# Fitting a minibinder to the helical face of a DUF1311 domain

A surface that mixes charged and nonpolar groups poses a problem: a binder must cover the nonpolar parts without stranding charges away from water. The helical site on this bacterial DUF1311 domain-containing protein was such a surface, with arginines and an aspartate among leucines, alanines and tyrosines.

Target sequence: MVSDSCAEYTKADAELNDVYAQVLREYSADKQFIIKLRQAQRAWLAFTAAHLSALYPDPNPMTYGSVNRTCRCLVMADLTRERTTQLRQWLKGAEEGDVCAGSIKRRA

Starting binder, 67 residues: MPERMTPEEIKREAIREALREVGTDEPSEIIKAILDKHDELFEEHRPGIDASAYWQSVVMIYEEEYQ

The two are predicted to dock like this:
Amino acid sequence: MVSDSCAEYTKADAELNDVYAQVLREYSADKQFIIKLRQAQRAWLAFTAAHLSALYPDPNPMTYGSVNRTCRCLVMADLTRERTTQLRQWLKGAEEGDVCAGSIKRRA
Amino acid sequence: MPERMTPEEIKREAIREALREVGTDEPSEIIKAILDKHDELFEEHRPGIDASAYWQSVVMIYEEEYQ
């Protein structure tokens, strides 16, 4: 049980890393976007730590029991998959006429 | 004189250095300190590589092994 949930986090993390690297590569000529994307990713990582702290606010590790590692892995896997979905928008591209596309490349 | 550290070695050293130096228990500040140290070590040992490509994995190691 514990190994399965933290394996899910590890898998989700590997997928996020792969998608993030693809976005950086594909958009490397757009220097302002790359700077802003890195800033957003850094802010997201700091957010996940704060989110876990809000879920489990007692600093005493004994408060939540040994299952807490499993719980944290499940939360992190979900957050990571949500972020990956957001980043995939830059790889999928935007439909022609999408006025909200911003930095997202147009689909051919 | 030391040999160049691998990305895996950089991640763990960054966590150890940040935790040794950080004067807060605020989780978001700890993560920022880890990322700062990680990028410093990457610049030293792996110049030309975008350290941000490894941010997610250094945070995962911290969350799994140092909590």

All structures and binding outcomes here were computed, not measured. Each design was made from the best design so far, initially the starting binder, and mutations always refer to the binder.

## Helices 2 and 3 at the middle of the site

The first design, W55R+Q56E, altered helix 3, where W55 lay against target R38, R42 and L45, and Q56 against target L16 and N17. The binder bearing it was predicted to stick far worse than the starting one. No reliable binding arrangement emerged. An arginine facing target arginines may have been repelled, though either mutation could have been responsible.

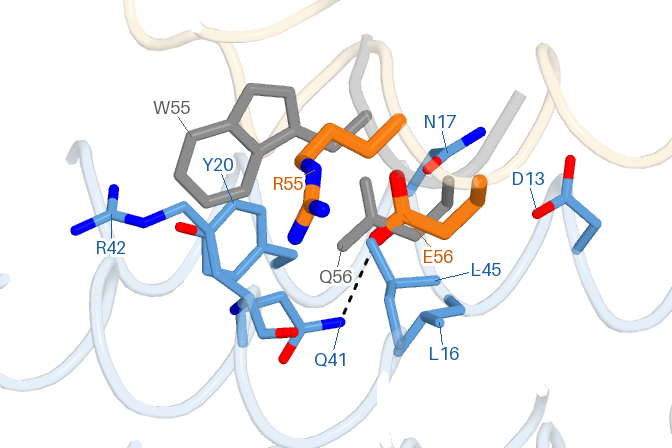
W55R and Q56E near target L16, N17, R42 and L45, with old side chains gray, new ones orange and target residues blue. The close-ups each come from a single predicted structure, whose polar contacts are dashed; the discussion ignores those that don't recur across predictions.

S28A+I31V+K32E+A53V came next. S28 and K32 rested on target A46, I31 covered target L45, A46 and A49, and A53 grazed target N17. With these mutations, the binder was predicted to bind much more loosely. Its placement was uncertain, leaving no contacts to explain the loss.

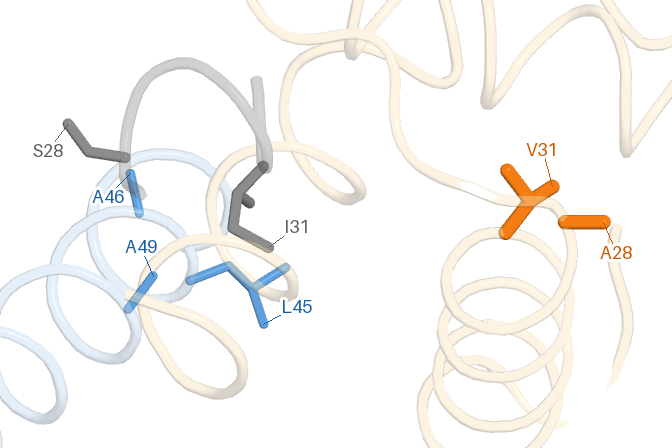
I31V and S28A, overlaid on the earlier design's pose, beside target L45, A46 and A49.

I31F alone changed the side chain covering target L45, A46 and A49. Judged against the best design so far, its predicted hold was far looser. The model could not place it reliably; perhaps a ring was too bulky where the helices approached closely.

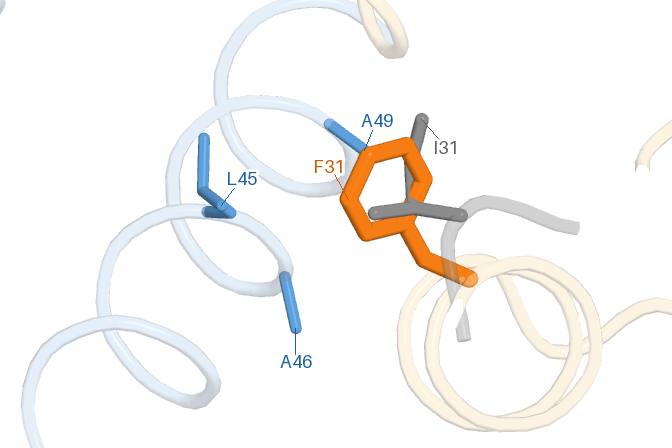
I31F beside target L45, A46 and A49.

L35F replaced a helix 2 leucine that leaned on target R42. This variant performed far worse in prediction, again without a dependable placement. The rigid ring may have crowded the arginine.

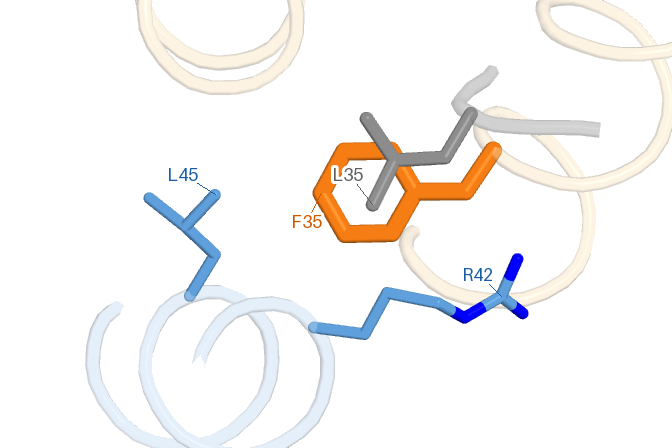
L35F beside target R42 and L45.

## The loop and the flanks of the site

D50N changed a loop aspartate that formed a salt bridge with target R38. Of the two, the better predicted binder was the best design so far. N50 only brushed target L24 and R38. Since asparagine is nearly the same size as aspartate, the missing charge was the likely cause.

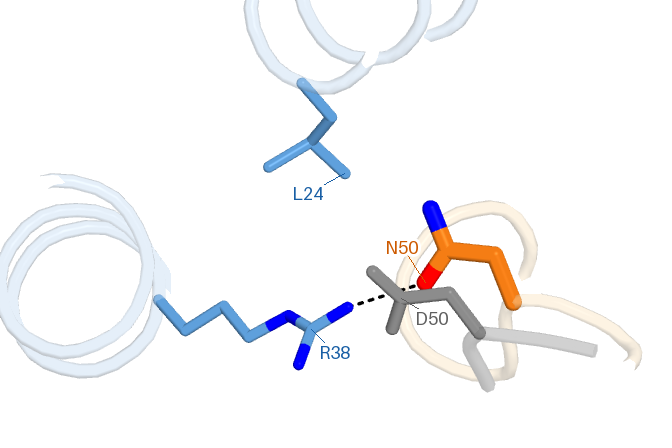
D50N beside target L24 and R38.

In L35P+S52G+A53V+E63H, the outgoing L35 touched target R42, and S52 hydrogen-bonded to target Y20. A53 skimmed target N17, and E63 skimmed target Y9, A49 and L52. The predicted effect on binding was a large reduction, with no trustworthy complex. Proline and glycine both tend to destabilize helices, but no mutation could be singled out.

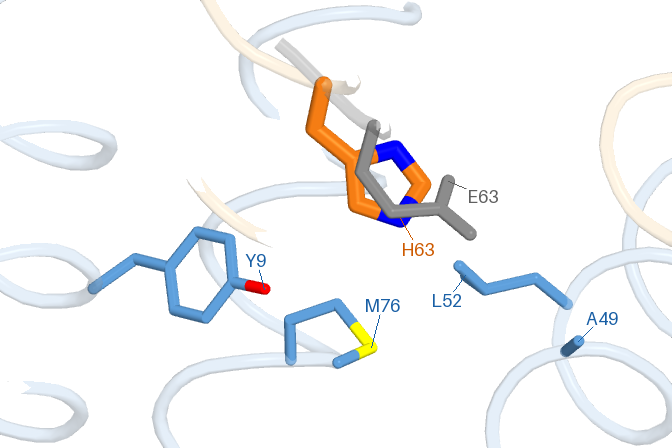
E63H beside target Y9, A49, L52 and M76.

P27Y+S28I changed helix 2 where P27 sat on target A49 and S53, and S28 on target A46. The binder bearing it was expected to stick far worse than the best design so far. It found no convincing position, possibly because larger side chains held the helices apart.

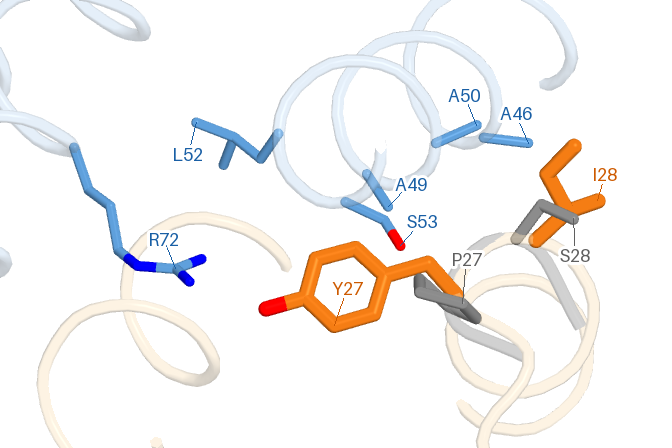
P27Y and S28I, overlaid on the earlier design's pose, near target A46, A49 and S53.

K32D+Q56S replaced the lysine on target A46 and the glutamine on target L16 and N17. With this pair, predicted binding became much looser. The complex was too uncertain to reveal which mutation mattered.

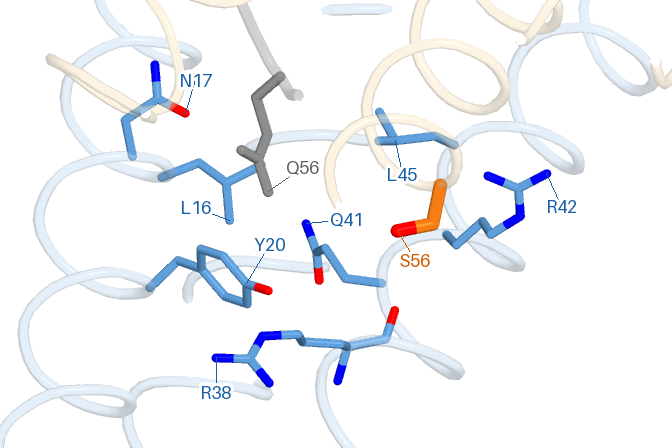
Q56S, overlaid on the earlier design's pose, near target L16, N17 and Y20.

## Helix 3 and its neighbors along the target's polar residues

E64Q altered a glutamate that made only glancing contact with target C6, Y9, T10 and R69. Its predicted hold was far firmer than that of the best design so far. Q64 settled against target Y9 and hydrogen-bonded to target T10, although binder W55 lost contact with target L45. A neutral amide is easier to bury than a carboxylate and can donate hydrogen bonds, which probably suited this spot. E64Q was carried forward.

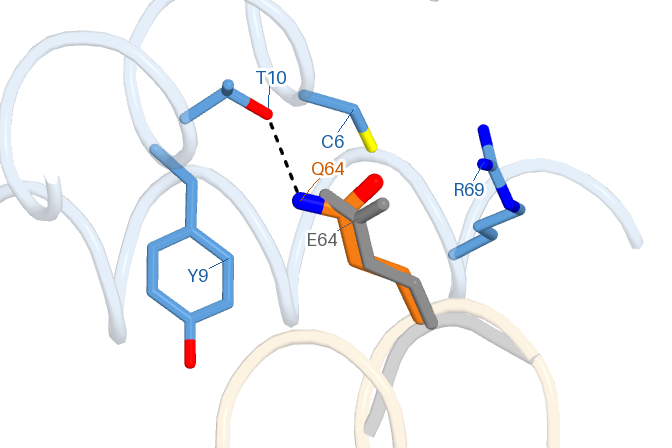
E64Q beside target C6, Y9, T10 and R69.

I31V+Q56S followed, with I31 covering target L45, A46 and A49, and Q56 now lying against target L16 and Q41. The variant performed better in prediction than the best design so far, and both mutations were kept. V31 preserved the isoleucine's contacts, S56 hydrogen-bonded to target D13 and N17, and binder E63 came to rest on target Y9. The new hydrogen bonds may explain the gain, though neither mutation was tested alone. Both had appeared in designs that fared badly, so their earlier companions, or the absence of Q64, presumably mattered.

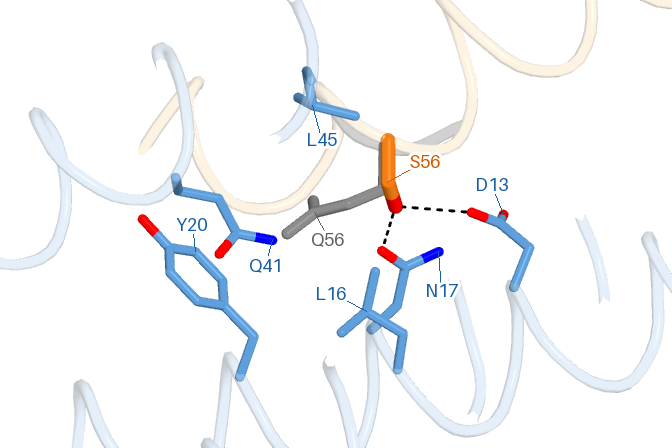
Q56S near target D13, L16, N17 and Q41.

W55H replaced the tryptophan spanning target R38, Q41 and R42. Between this variant and the best design so far, the prediction favored the latter. H55 reached only R42. Binder S52 left target Y20 to hydrogen-bond with target R38, and binder D39 gained a salt bridge to target R42. These gains apparently did not make up for the broad indole and the Y20 contact.

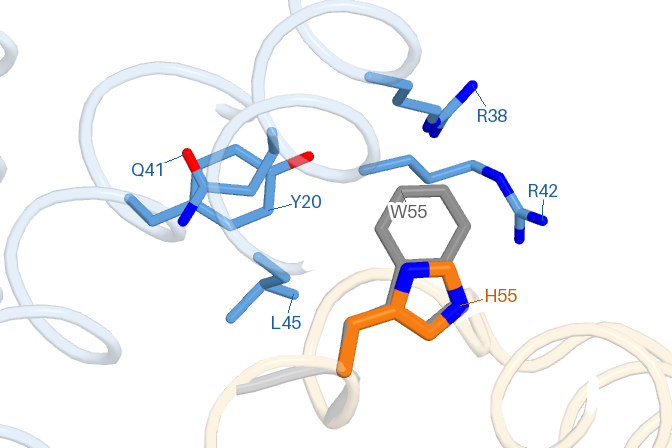
W55H near target Y20, R38, Q41 and R42.

H38F+D50E+M60R+E63N reached across the binder. Its H38 had no lasting target contact, D50 paired with target R38, and M60 lay over target Y9, T10 and D13. E63 touched target Y9 and L52 and formed a salt bridge with target R72. The predicted effect on binding was an improvement, and all four mutations were carried forward.

E50 kept the R38 bridge and reached target L24, while R60 retained the methionine's contacts and added a salt bridge to target D13. N63 gave up the R72 bridge but hydrogen-bonded to target Y9, and F38 still made no steady contact. Elsewhere, binder Q64 bonded to the backbone of target C6, L35 eased off target R42, and S56 lost its bond to target N17. Long charged side chains can pack and pair at once, which plausibly helped, but the credit belonged to the whole set.

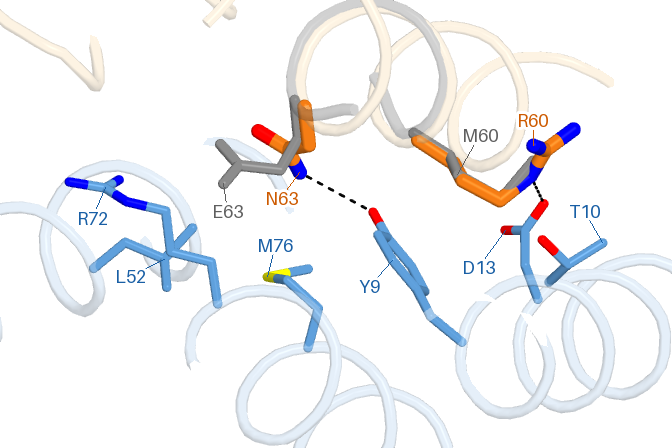
M60R and E63N near target Y9, T10, D13 and R72.

## The loop and helix 3 opposite the target's charges

E50Y+S52R replaced the glutamate contacting target L24 and R38 and the serine that touched target R38 and hydrogen-bonded to target Y20. The binder bearing it was predicted to stick far worse than the best design so far. Y50 made no lasting contact, and R52 lay against target L24 and R38 without the Y20 bond. Target R38 had exchanged an acidic partner for a positive neighbor, a likely penalty despite restored contacts at binder L35 and S56.

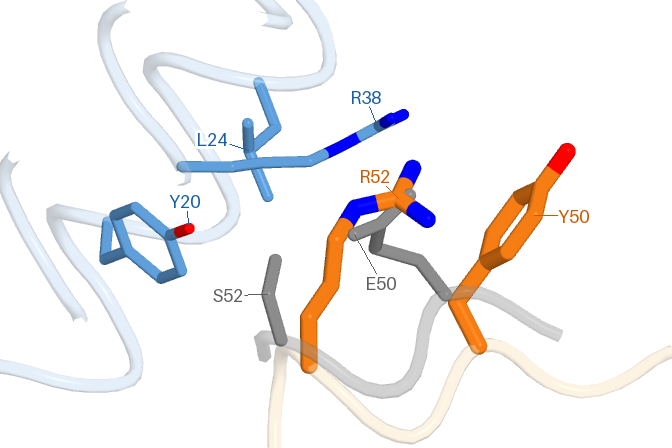
E50Y and S52R beside target Y20, L24 and R38.

In K32R+L35M+V59A+R60E, the outgoing K32 touched target R42 and A46, and L35 grazed target R42 and L45. V59 sat on target L45, and R60 covered target Y9 and T10 while pairing with target D13. With these mutations, the binder was expected to bind much more loosely. R32 kept only A46, M35 skimmed R42, and A59 still touched L45. E60 hydrogen-bonded to T10 but brought its negative charge close to D13, and binder Q64 lost its bond to target C6. Repulsion was a plausible cause, though it was not isolated.

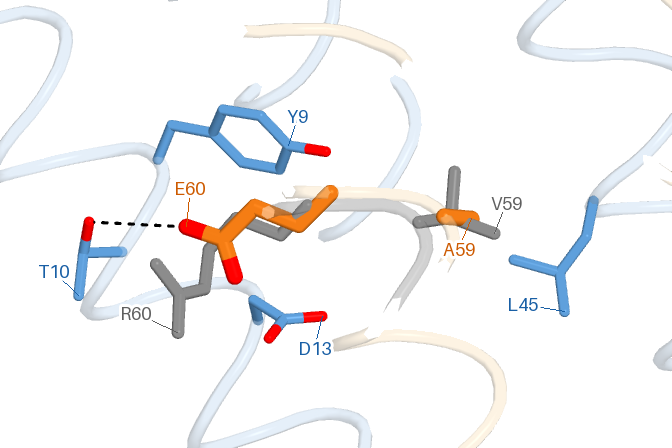
R60E and V59A near target Y9, T10, D13 and L45.

S52L+W55F changed the serine bonded to target Y20 and the tryptophan across target R38, Q41 and R42. Against the best design so far, its predicted hold was far looser. L52 scarcely reached Y20 or R38, and F55 lay on target Q41, R42 and L45. Binder E50 also lost target L24 and its R38 salt bridge. Losing these anchors around R38 probably outweighed gains elsewhere, including a bridge from binder D39 to target R42.

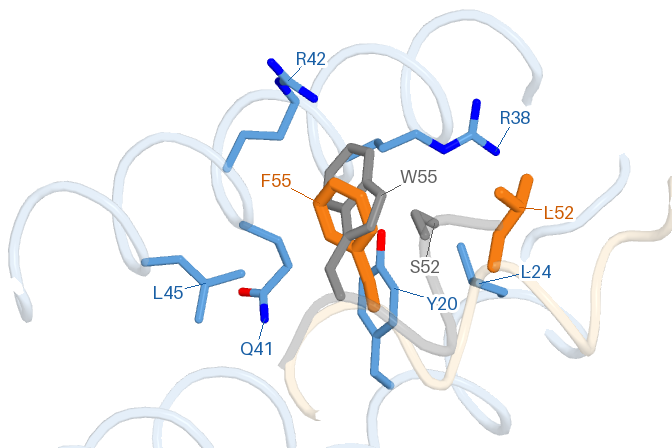
S52L and W55F near target Y20, R38, Q41 and R42.

S56E replaced the serine hydrogen-bonded to target D13. The variant performed worse in prediction than the best design so far. E56 pressed against target D13, L16 and W44 without that bond. A carboxylate probably fitted poorly between another acid and nonpolar side chains.

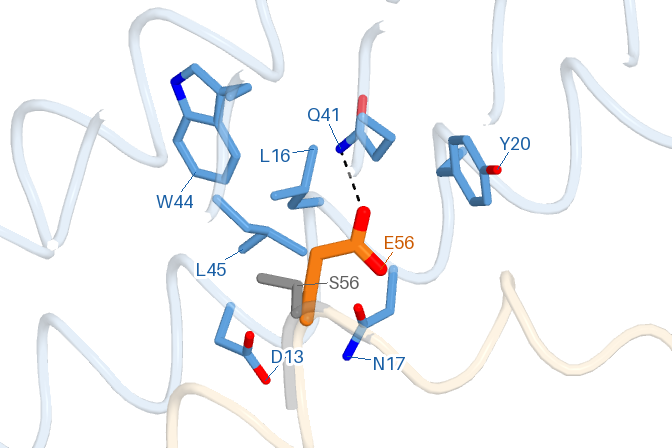
S56E near target D13, L16 and W44.

## The whole interface

The best design overall carried I31V+H38F+D50E+Q56S+M60R+E63N+E64Q. It was predicted to bind far better than the starting binder, with a confidently modelled interface.

Final sequence: MPERMTPEEIKREAIREALREVGTDEPSEIVKAILDKFDELFEEHRPGIEASAYWSSVVRIYNQEYQ

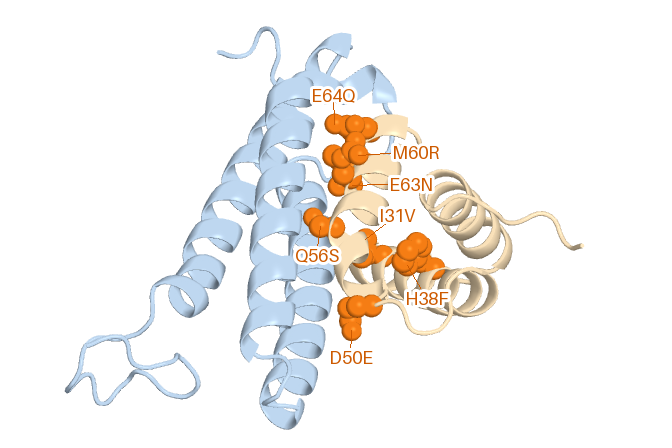
The final complex, with the target pale blue, the binder pale orange and side chains that differ from the start as orange spheres.

Along binder helix 3, the predictions favored a neutral amide at 64 against target Y9 and T10, the clearest single gain. They also favored serine at 56 and arginine at 60 facing target D13, and asparagine at 63 beside target Y9, although these arrived only in combinations.

Around target R38, the predictions favored an acid at binder position 50, a small hydroxyl at 52 for target Y20, and tryptophan at 55. Binder D36, never varied, paired with target R42. Compact P27, S28 and V31, together with V59, covered the target's L45, A46, A49 and S53 patch. K32 lay alongside, and every design replacing it fared badly in prediction, though always with other mutations.

The predictions argued against bulky rings at binder positions 31 and 35, removing the charge at 50, shrinking the ring at 55, and placing acids beside target D13 or arginines beside target R38.